Q: The target is a pentapeptide repeat-containing protein from Actinomycetes: PDRSGADLAGADLRGADLRRADLRGTVLIGADLRRADLRGADLLGADTRGADLGGTDLRDALFLTRTQLDAARGDRVTHLPAWADRPAHWPA

The starting antibody Fv, with each chain numbered sequentially, is: VH: EVQLQQSGGELAKPGASVKMSCKSSGYTFTRYFMHWAKQAAGAGLEWIGYINPDNGAAAYNAAFKGKATLAADKSSSTAYMAAAALTSEDSAVYYCAREDEGKLAYWGQGTTLTVSS VL: DVLMTQAPLTLPVSLGDQASISCRSSQAVVFKNGINYLEWYLQKPGQSPALLIYKASNRFSGVPDRFSGSGSGTDFTLKISRVEAEDLGVYYCFQDYHEPETFGGGTKLEIK

Computed backbone of the complex, before any changes:
Amino acid sequence: PDRSGADLAGADLRGADLRRADLRGTVLIGADLRRADLRGADLLGADTRGADLGGTDLRDALFLTRTQLDAARGDRVTHLPAWADRPAHWPA
Amino acid sequence: EVQLQQSGGELAKPGASVKMSCKSSGYTFTRYFMHWAKQAAGAGLEWIGYINPDNGAAAYNAAFKGKATLAADKSSSTAYMAAAALTSEDSAVYYCAREDEGKLAYWGQGTTLTVSS
Amino acid sequence: DVLMTQAPLTLPVSLGDQASISCRSSQAVVFKNGINYLEWYLQKPGQSPALLIYKASNRFSGVPDRFSGSGSGTDFTLKISRVEAEDLGVYYCFQDYHEPETFGGGTKLEIK
């Protein structure tokens, strides 16, 4: 779905199907993305501070940055693209 | 319709391992996380963990780390829970439950595990 | 872990009575936007649990309107406006905000 520029701060997006979603510039501050599917989603300029990415599938996410991951919280089930190292502050 | 059919009851001796199944039908197995819960006789429910059936990654309640192992087989649309080093405290009914937008909306009928004392 | 404390443990009623079940969490389960990650489940005798209420107050599909949930933060209530025989069983609250997810200890609704 097209969510470009949307204000989704604090939104409950648990288990959401966001495959190939346009999330450019989306405000995801504090959003609950646990177990969401973000494969192929475009995250250019998205604000992920405090977002919960536990169990989230980020394979092939577009324009995902290290800074966006560091600003969010994930867990050991969060599925990262191959280039990304798991942030140290995420629980094991 | 969404259905979760769990395997039949198990009798086990202390120290053994068991593997129980939860076969899914009526939906795309890989699109929804599967959760597991334990209910000992006369007791309440305890959340064990969940698994992403698309990639097999699982998260566990710390109380069940080392005890329970979750797995999924995409080809048969079946989720599994194994329990090791069984004691009488592992005797319980075990449920699988499919998540729907954060809710545990669909439950299997339960698998009874009895570990002899 | 977040402790979910239910009261009463056993609630005897007559058919047609109103019933009220309390659930208190040891930590707030409300998110910043006001969403309470609190659910109620009913386990009828011999059956698996079934979802009744999510986000503290929303009835799940097919749940009769005699069931209502309320509360916020740490204090939550499930009410049944007119108890029917099919409502008997054990009610569990559940939080899915703090890891690990935790159930309350259960409240058994039974006939006097």

All structures and binding effects here are computed rather than measured, so they may be mistaken.

Should VH p.Glu101Lys together with VL p.Tyr97Leu be avoided?

A: No, the pair boosts predicted binding and becomes the running best. Before and after, VH position 101 in CDR-H3 only grazes target Arg14, and VL position 97 in CDR-L3 only grazes target Arg34. Elsewhere, VL Phe31 stops resting against target Gly10. These contacts don't explain the gain or show which replacement matters.

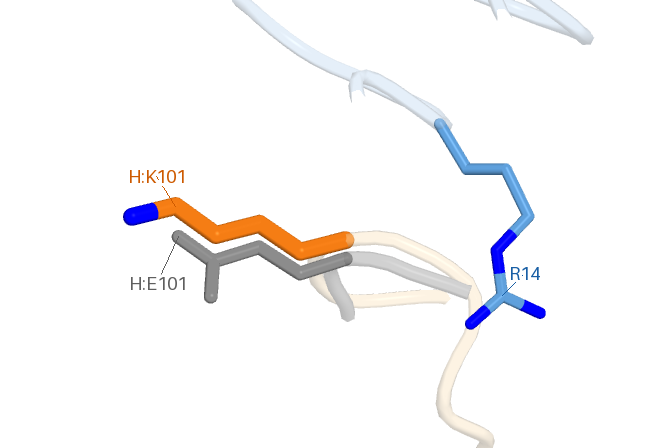
VH p.Glu101Lys beside target Arg14, with the old side chain gray, the new one orange and the target blue. In every panel, a dashed line is a polar contact in that particular model; the text goes by what most predictions agree on, which may be fewer bonds.

Q: Suppose VH p.Phe33Glu is introduced. What happens to binding?

A: Predicted binding decreases sharply. In CDR-H1, VH Phe33 lies against target Arg35, and with glutamate no reliable complex emerges. An acid might seem a natural partner for arginine, but this spot probably needs the broad face of a ring.

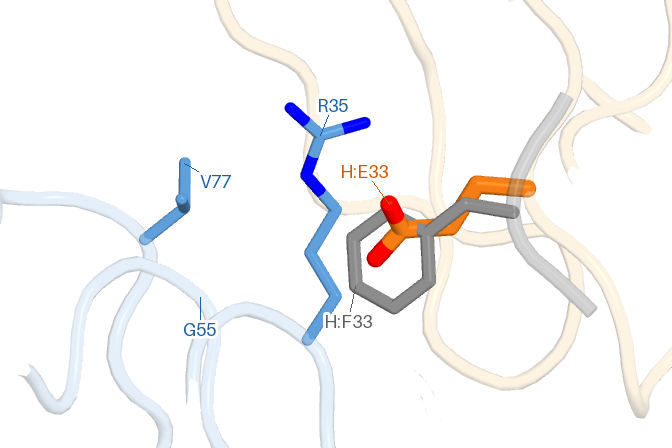
VH p.Phe33Glu with target Arg35, Gly55 and Val77.

Q: What consequence does VH p.Tyr50Lys plus VL p.Leu97Asn have for binding?

A: Modelled binding becomes much weaker. VH Tyr50 in CDR-H2 sits against target Arg35 and Val77, while VL Leu97 just brushes target Arg34. The variant cannot be placed with confidence. Lysine near that Arg35 could be repelled, but the two replacements aren't separated here.

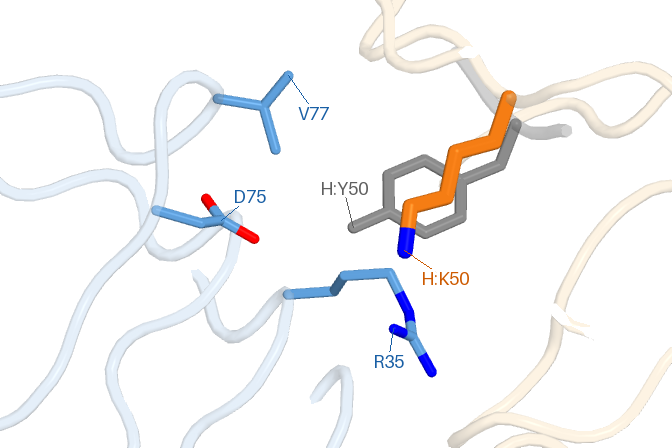
VH p.Tyr50Lys with target Arg35, Asp75 and Val77.

Q: Does VH p.Gly102Ala compromise recognition of the target?

A: Yes, predicted recognition is severely compromised. VH Gly102 in CDR-H3 hardly touches target Arg14 and Arg35, yet adding a methyl group leaves the binding geometry uncertain. There may be no room for a side chain, or the loop may need a backbone shape that glycine adopts most easily.

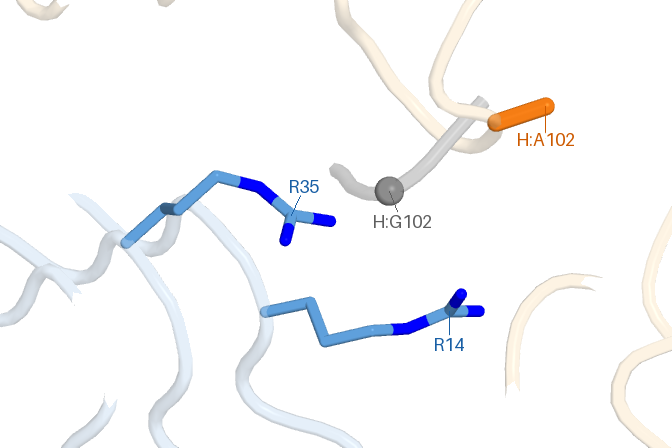
VH p.Gly102Ala laid onto the earlier design's pose, with target Arg14 and Arg35.

Q: True or false: with VH p.Tyr50His, the binder no longer binds as well as the running best.

A: False; it is expected to bind about as well. Tyrosine leans on target Arg35 and Val77, whereas histidine only skims that arginine. The fuller packing seems dispensable, at least while an aromatic ring remains. The running best keeps tyrosine.

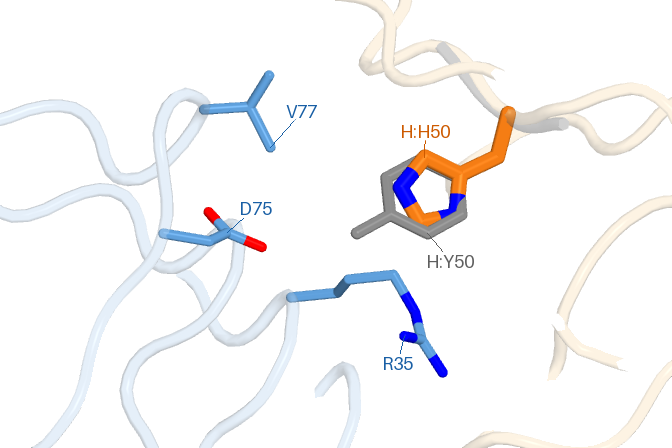
VH p.Tyr50His with target Arg35, Asp75 and Val77.

Q: What outcome would you anticipate from VL p.Lys32Ser?

A: Essentially no change in predicted binding, so lysine stays. VL Lys32 in CDR-L1 scarcely reaches target Gly50, and serine makes no lasting contact. There is apparently little to lose by shortening this side chain.

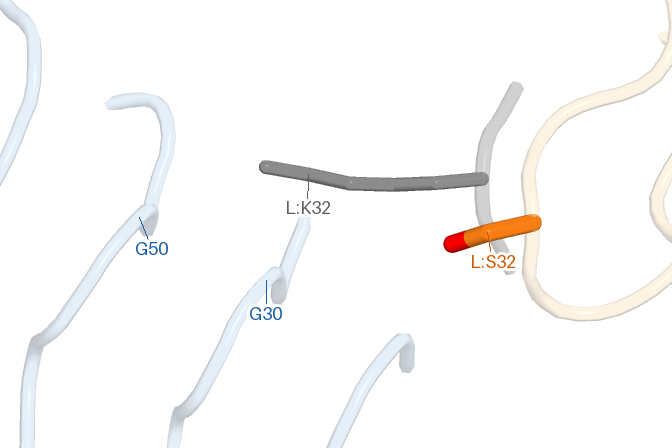
VL p.Lys32Ser with target Gly30 and Gly50.

Q: Should VH p.Ala57Leu be avoided?

A: No, it boosts computed binding and is carried forward. Alanine at this CDR-H2 position touches target Val77, while leucine nestles against both Val77 and His79. The larger hydrophobic side chain probably covers this patch more fully, adding packing without adding charge to a highly charged interface.

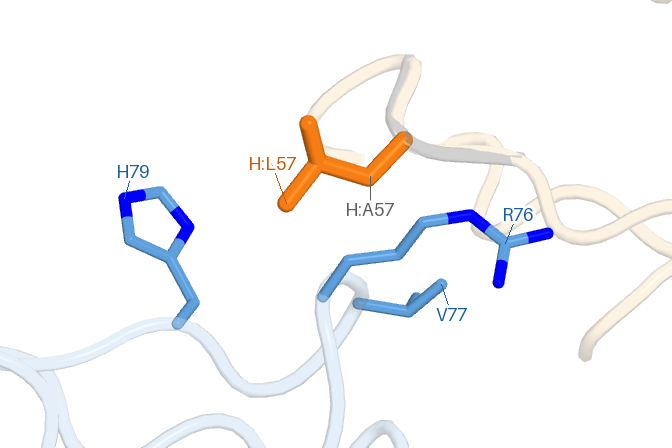
VH p.Ala57Leu with target Arg76, Val77 and His79.

Q: Suppose VH p.Phe33Tyr and VL p.Tyr37Lys go in together. What happens to binding?

A: Predicted binding decreases. VH Tyr33 keeps the packing against target Arg35 and adds a hydrogen bond to the target's Gly55 backbone. In CDR-L1, VL Tyr37 rests on target Arg14 and Asp32, hydrogen-bonding to the latter. Lysine still touches Arg14 and forms salt bridges with target Asp12 and Asp32, but brings positive charge close to target Arg14 and Arg34. VL Glu101 also gains a salt bridge to target Arg35. Repulsion and the loss of the VL ring may outweigh the new bonds, though neither replacement is isolated.

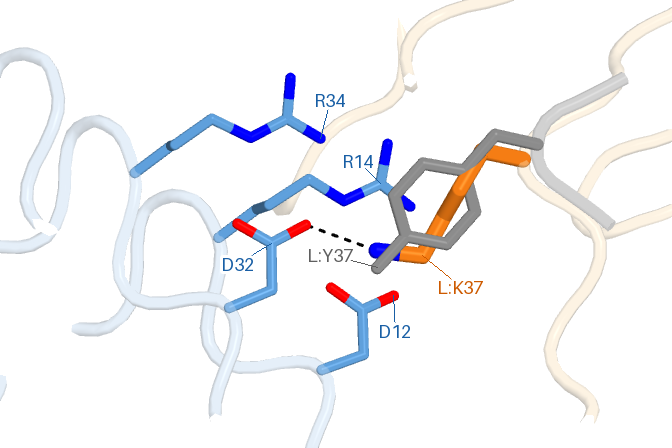
VL p.Tyr37Lys with target Asp12, Arg14, Asp32 and Arg34.

Q: What consequence does VH p.Glu99Asp have for binding?

A: Little or none in the prediction, and glutamate stays. Either acid at this CDR-H3 position lies against target Arg35 and forms a salt bridge with it, so the shorter reach seems sufficient. VH Phe33 gains contact with target Gly55, and VH Tyr50 a hydrogen bond to target Asp75, without evident benefit.

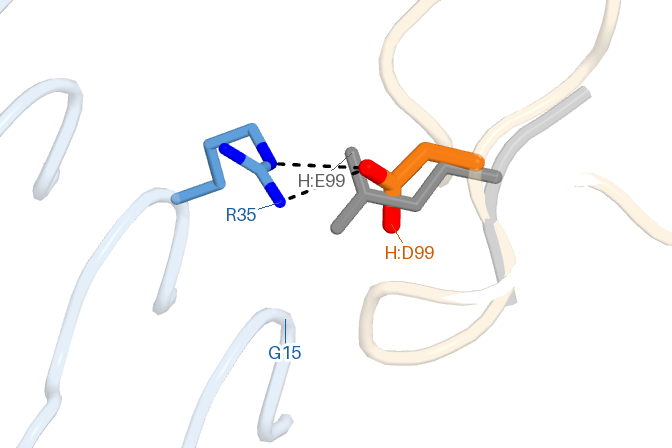
VH p.Glu99Asp with target Gly15 and Arg35.

Q: Does VH p.Lys101Asp with VL p.Lys55His compromise recognition?

A: Yes, modelled recognition suffers. VH position 101 stays at the fringe of target Arg14, while VL position 55 in CDR-L2 trades its salt bridge with target Asp12 for a hydrogen bond. VH Tyr50 also loses target Val77. New contacts from VH Arg31, VL Leu97 and VL Glu101, to target Asp17, Arg34 and Arg35 respectively, don't compensate. Histidine is mostly uncharged, so the lost charge pair is a plausible but unproven cause.

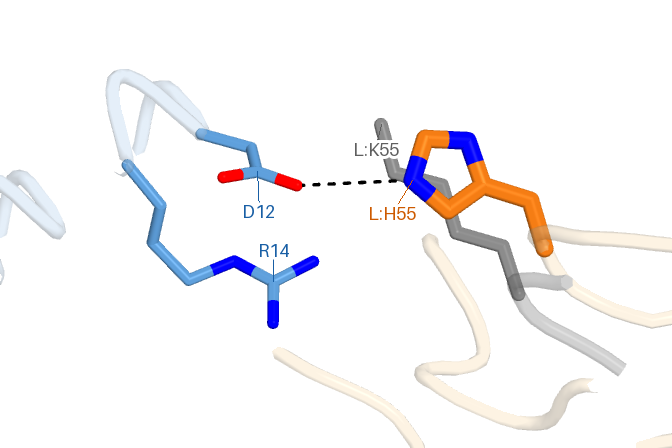
VL p.Lys55His with target Asp12 and Arg14.

Q: True or false: with VH p.Asn52Leu and VL p.Asp96Lys, the binder no longer binds as well as the running best.

A: True, it is predicted to bind far less well, with no dependable placement on the target. VH Asn52 in CDR-H2 lightly touches target Asp57. VL Asp96 in CDR-L3 has a salt bridge with target Arg14 and a backbone hydrogen bond to target Arg34. Lysine could be repelled by those arginines, and leucine may also suit its polar surroundings poorly.

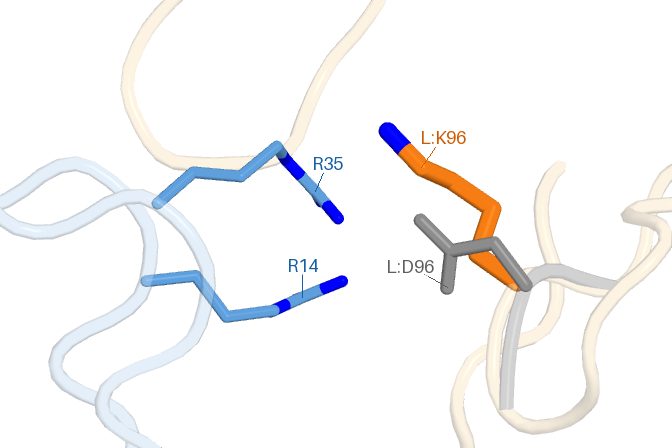
VL p.Asp96Lys laid onto the earlier design's pose, with target Arg14 and Arg35.

Q: What would you anticipate from VH p.Phe33Asp combined with VL p.Tyr37Glu?

A: A steep decline in predicted binding, and no trustworthy structure. The pair removes the VH ring lying on target Arg35 and the VL ring lying on target Arg14 and Asp32. Acids probably replace that packing poorly, and VL Glu37 could repel the aspartate to which tyrosine hydrogen-bonds.

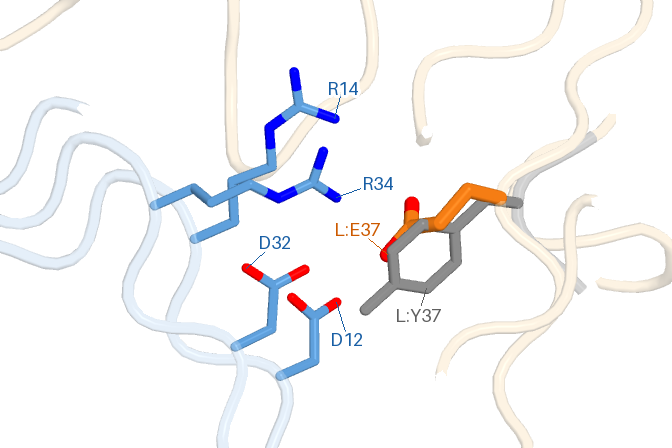
VL p.Tyr37Glu with target Asp12, Arg14, Asp32 and Arg34.

Q: Should VH p.Gly102Asn be avoided?

A: Yes, computed binding drops heavily. Glycine's glancing contact with target Arg14 and Arg35 again gives way to an uncertain complex. Since nonpolar alanine and polar asparagine fare alike, space or backbone shape is a likelier constraint than polarity.

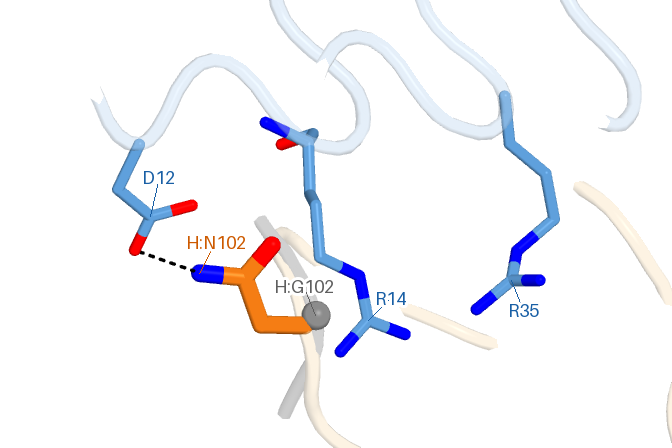
VH p.Gly102Asn with target Asp12, Arg14 and Arg35.

Q: Suppose VH p.Lys101Glu restores the starting residue. What happens to binding?

A: Predicted binding stays put, and lysine is retained. Both residues merely brush target Arg14, although VH Arg31 gains packing against target Asp17. Because reversing the charge matters so little, the first variant's gain probably owes more to VL p.Tyr97Leu.

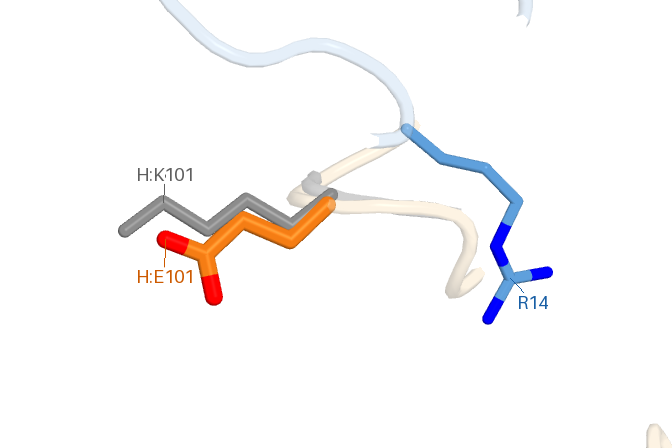
VH p.Lys101Glu with target Arg14.

Q: What consequence does VH p.Lys101Thr plus VL p.Lys32His have?

A: Modelled binding becomes weaker. Threonine, like lysine, hardly reaches target Arg14. VL Lys32 grazes target Gly30 in the running best, and histidine finds no steady partner. Each position tolerates a different replacement alone, and these faint contacts don't account for the decline.

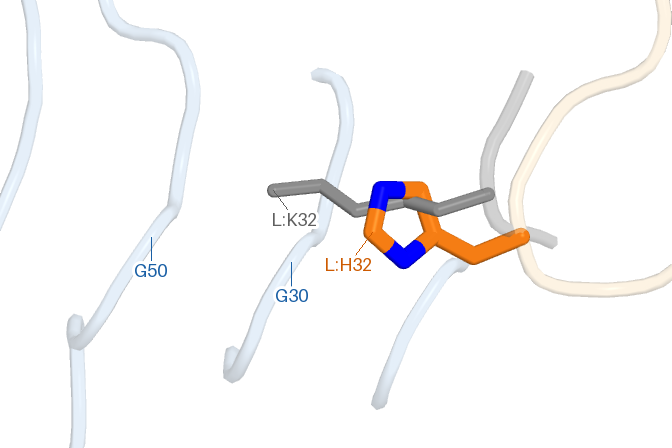
VL p.Lys32His with target Gly30 and Gly50.

Q: Does VH p.Leu57Gly with VH p.Glu99Gln compromise recognition?

A: Yes, predicted recognition is badly compromised, leaving no convincing bound arrangement. Glycine removes the side chain covering target Val77 and His79, and glutamine removes the charge that pairs with target Arg35. Either loss could matter, and their shares can't be told apart.

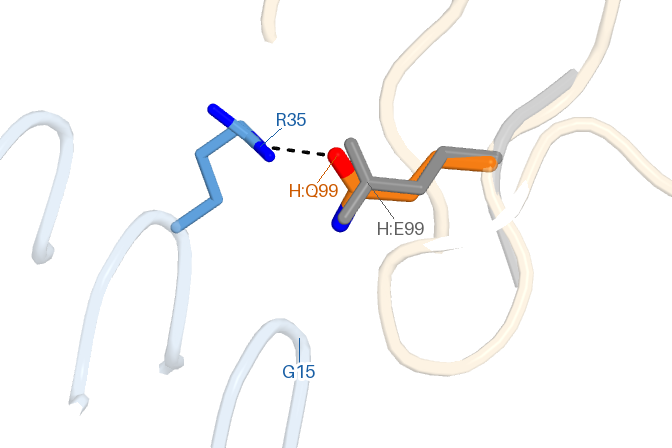
VH p.Glu99Gln with target Gly15 and Arg35.

Q: True or false: with VL p.Asp96Ser, the binder no longer binds as well as the running best.

A: False; it is predicted to bind better and becomes the running best. The salt bridge to target Arg14 becomes a hydrogen bond, and the backbone bond to target Arg34 persists. VL Leu97 adds its own backbone bond to that Arg34, and VH Arg31 settles against target Asp17 and Asp37, while VH Tyr50 loses target Val77. A small, neutral polar residue may let the loop seat better while still engaging arginine.

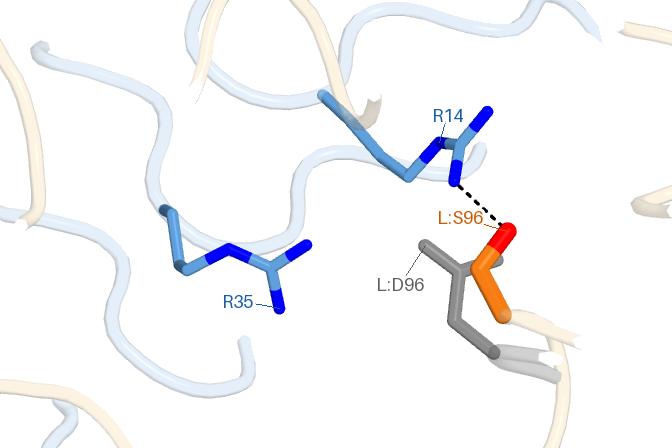
VL p.Asp96Ser with target Arg14 and Arg35.

Q: What would you anticipate from VH p.Phe33Gln together with VL p.Lys55Ser?

A: A large decline in expected binding. Glutamine keeps contact with target Arg35 and hydrogen-bonds to its backbone, but serine gives up lysine's packing and salt bridge with target Asp12. VH Arg31 loses its packing against target Asp17, Arg19 and Asp37. VH Asp54 gains a salt bridge to target Arg19 while nearing the like-charged Asp37, and VH Asn55 bonds to target Asp57. This suggests a shifted interface, which either replacement could cause.

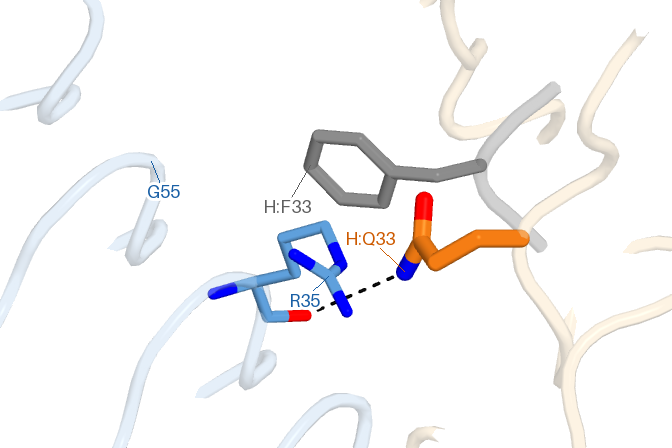
VH p.Phe33Gln with target Arg35 and Gly55.

Q: Which design is best overall?

A: The one carrying VH p.Ala57Leu, VH p.Glu101Lys, VL p.Asp96Ser and VL p.Tyr97Leu. It is predicted to bind far better than the start, with a confidently modelled interface.

Its sequence is: VH: EVQLQQSGGELAKPGASVKMSCKSSGYTFTRYFMHWAKQAAGAGLEWIGYINPDNGLAAYNAAFKGKATLAADKSSSTAYMAAAALTSEDSAVYYCAREDKGKLAYWGQGTTLTVSS VL: DVLMTQAPLTLPVSLGDQASISCRSSQAVVFKNGINYLEWYLQKPGQSPALLIYKASNRFSGVPDRFSGSGSGTDFTLKISRVEAEDLGVYYCFQSLHEPETFGGGTKLEIK

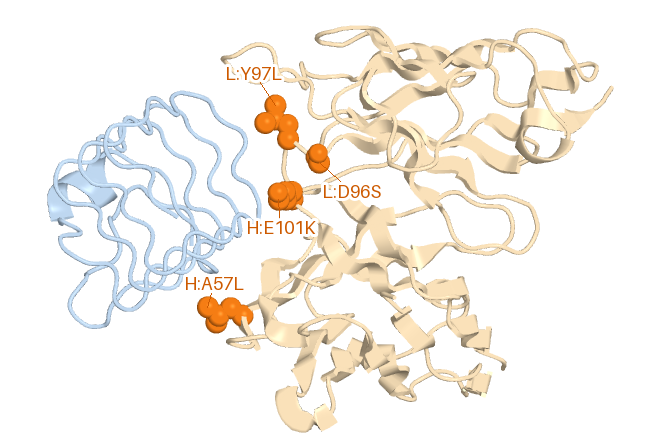
The whole final complex, with the target pale blue, the binder pale orange and side chains differing from the start as orange spheres.

Q: What does this target want from a binder?

A: The predictions favor rings and well-placed charges against its arginine- and aspartate-rich loops. Around target Arg35, that means phenylalanine at VH 33, tyrosine or histidine at VH 50, either acid at VH 99 and glycine at VH 102. Target Val77 suits leucine at VH 57. Around target Asp12, Arg14, Asp32 and Arg34, they favor serine at VL 96 and, judging from paired replacements, VL Tyr37, Lys55 and Leu97.

Other modelled contacts go untested: VH Arg31 pairs with target Asp17 and Asp37, VH Asp54 with target Arg39 and Arg59, and VH Asn55 with target His79, while VL Phe31 and Asn33 cover target Gly10.

The predictions argue against an acid at VH 33 or a side chain at VH 102. Less certainly, because those replacements come in pairs, they disfavor charge at VL 37, lysine at VH 50 or VL 96, and removing the charge at VL 55 or VH 99.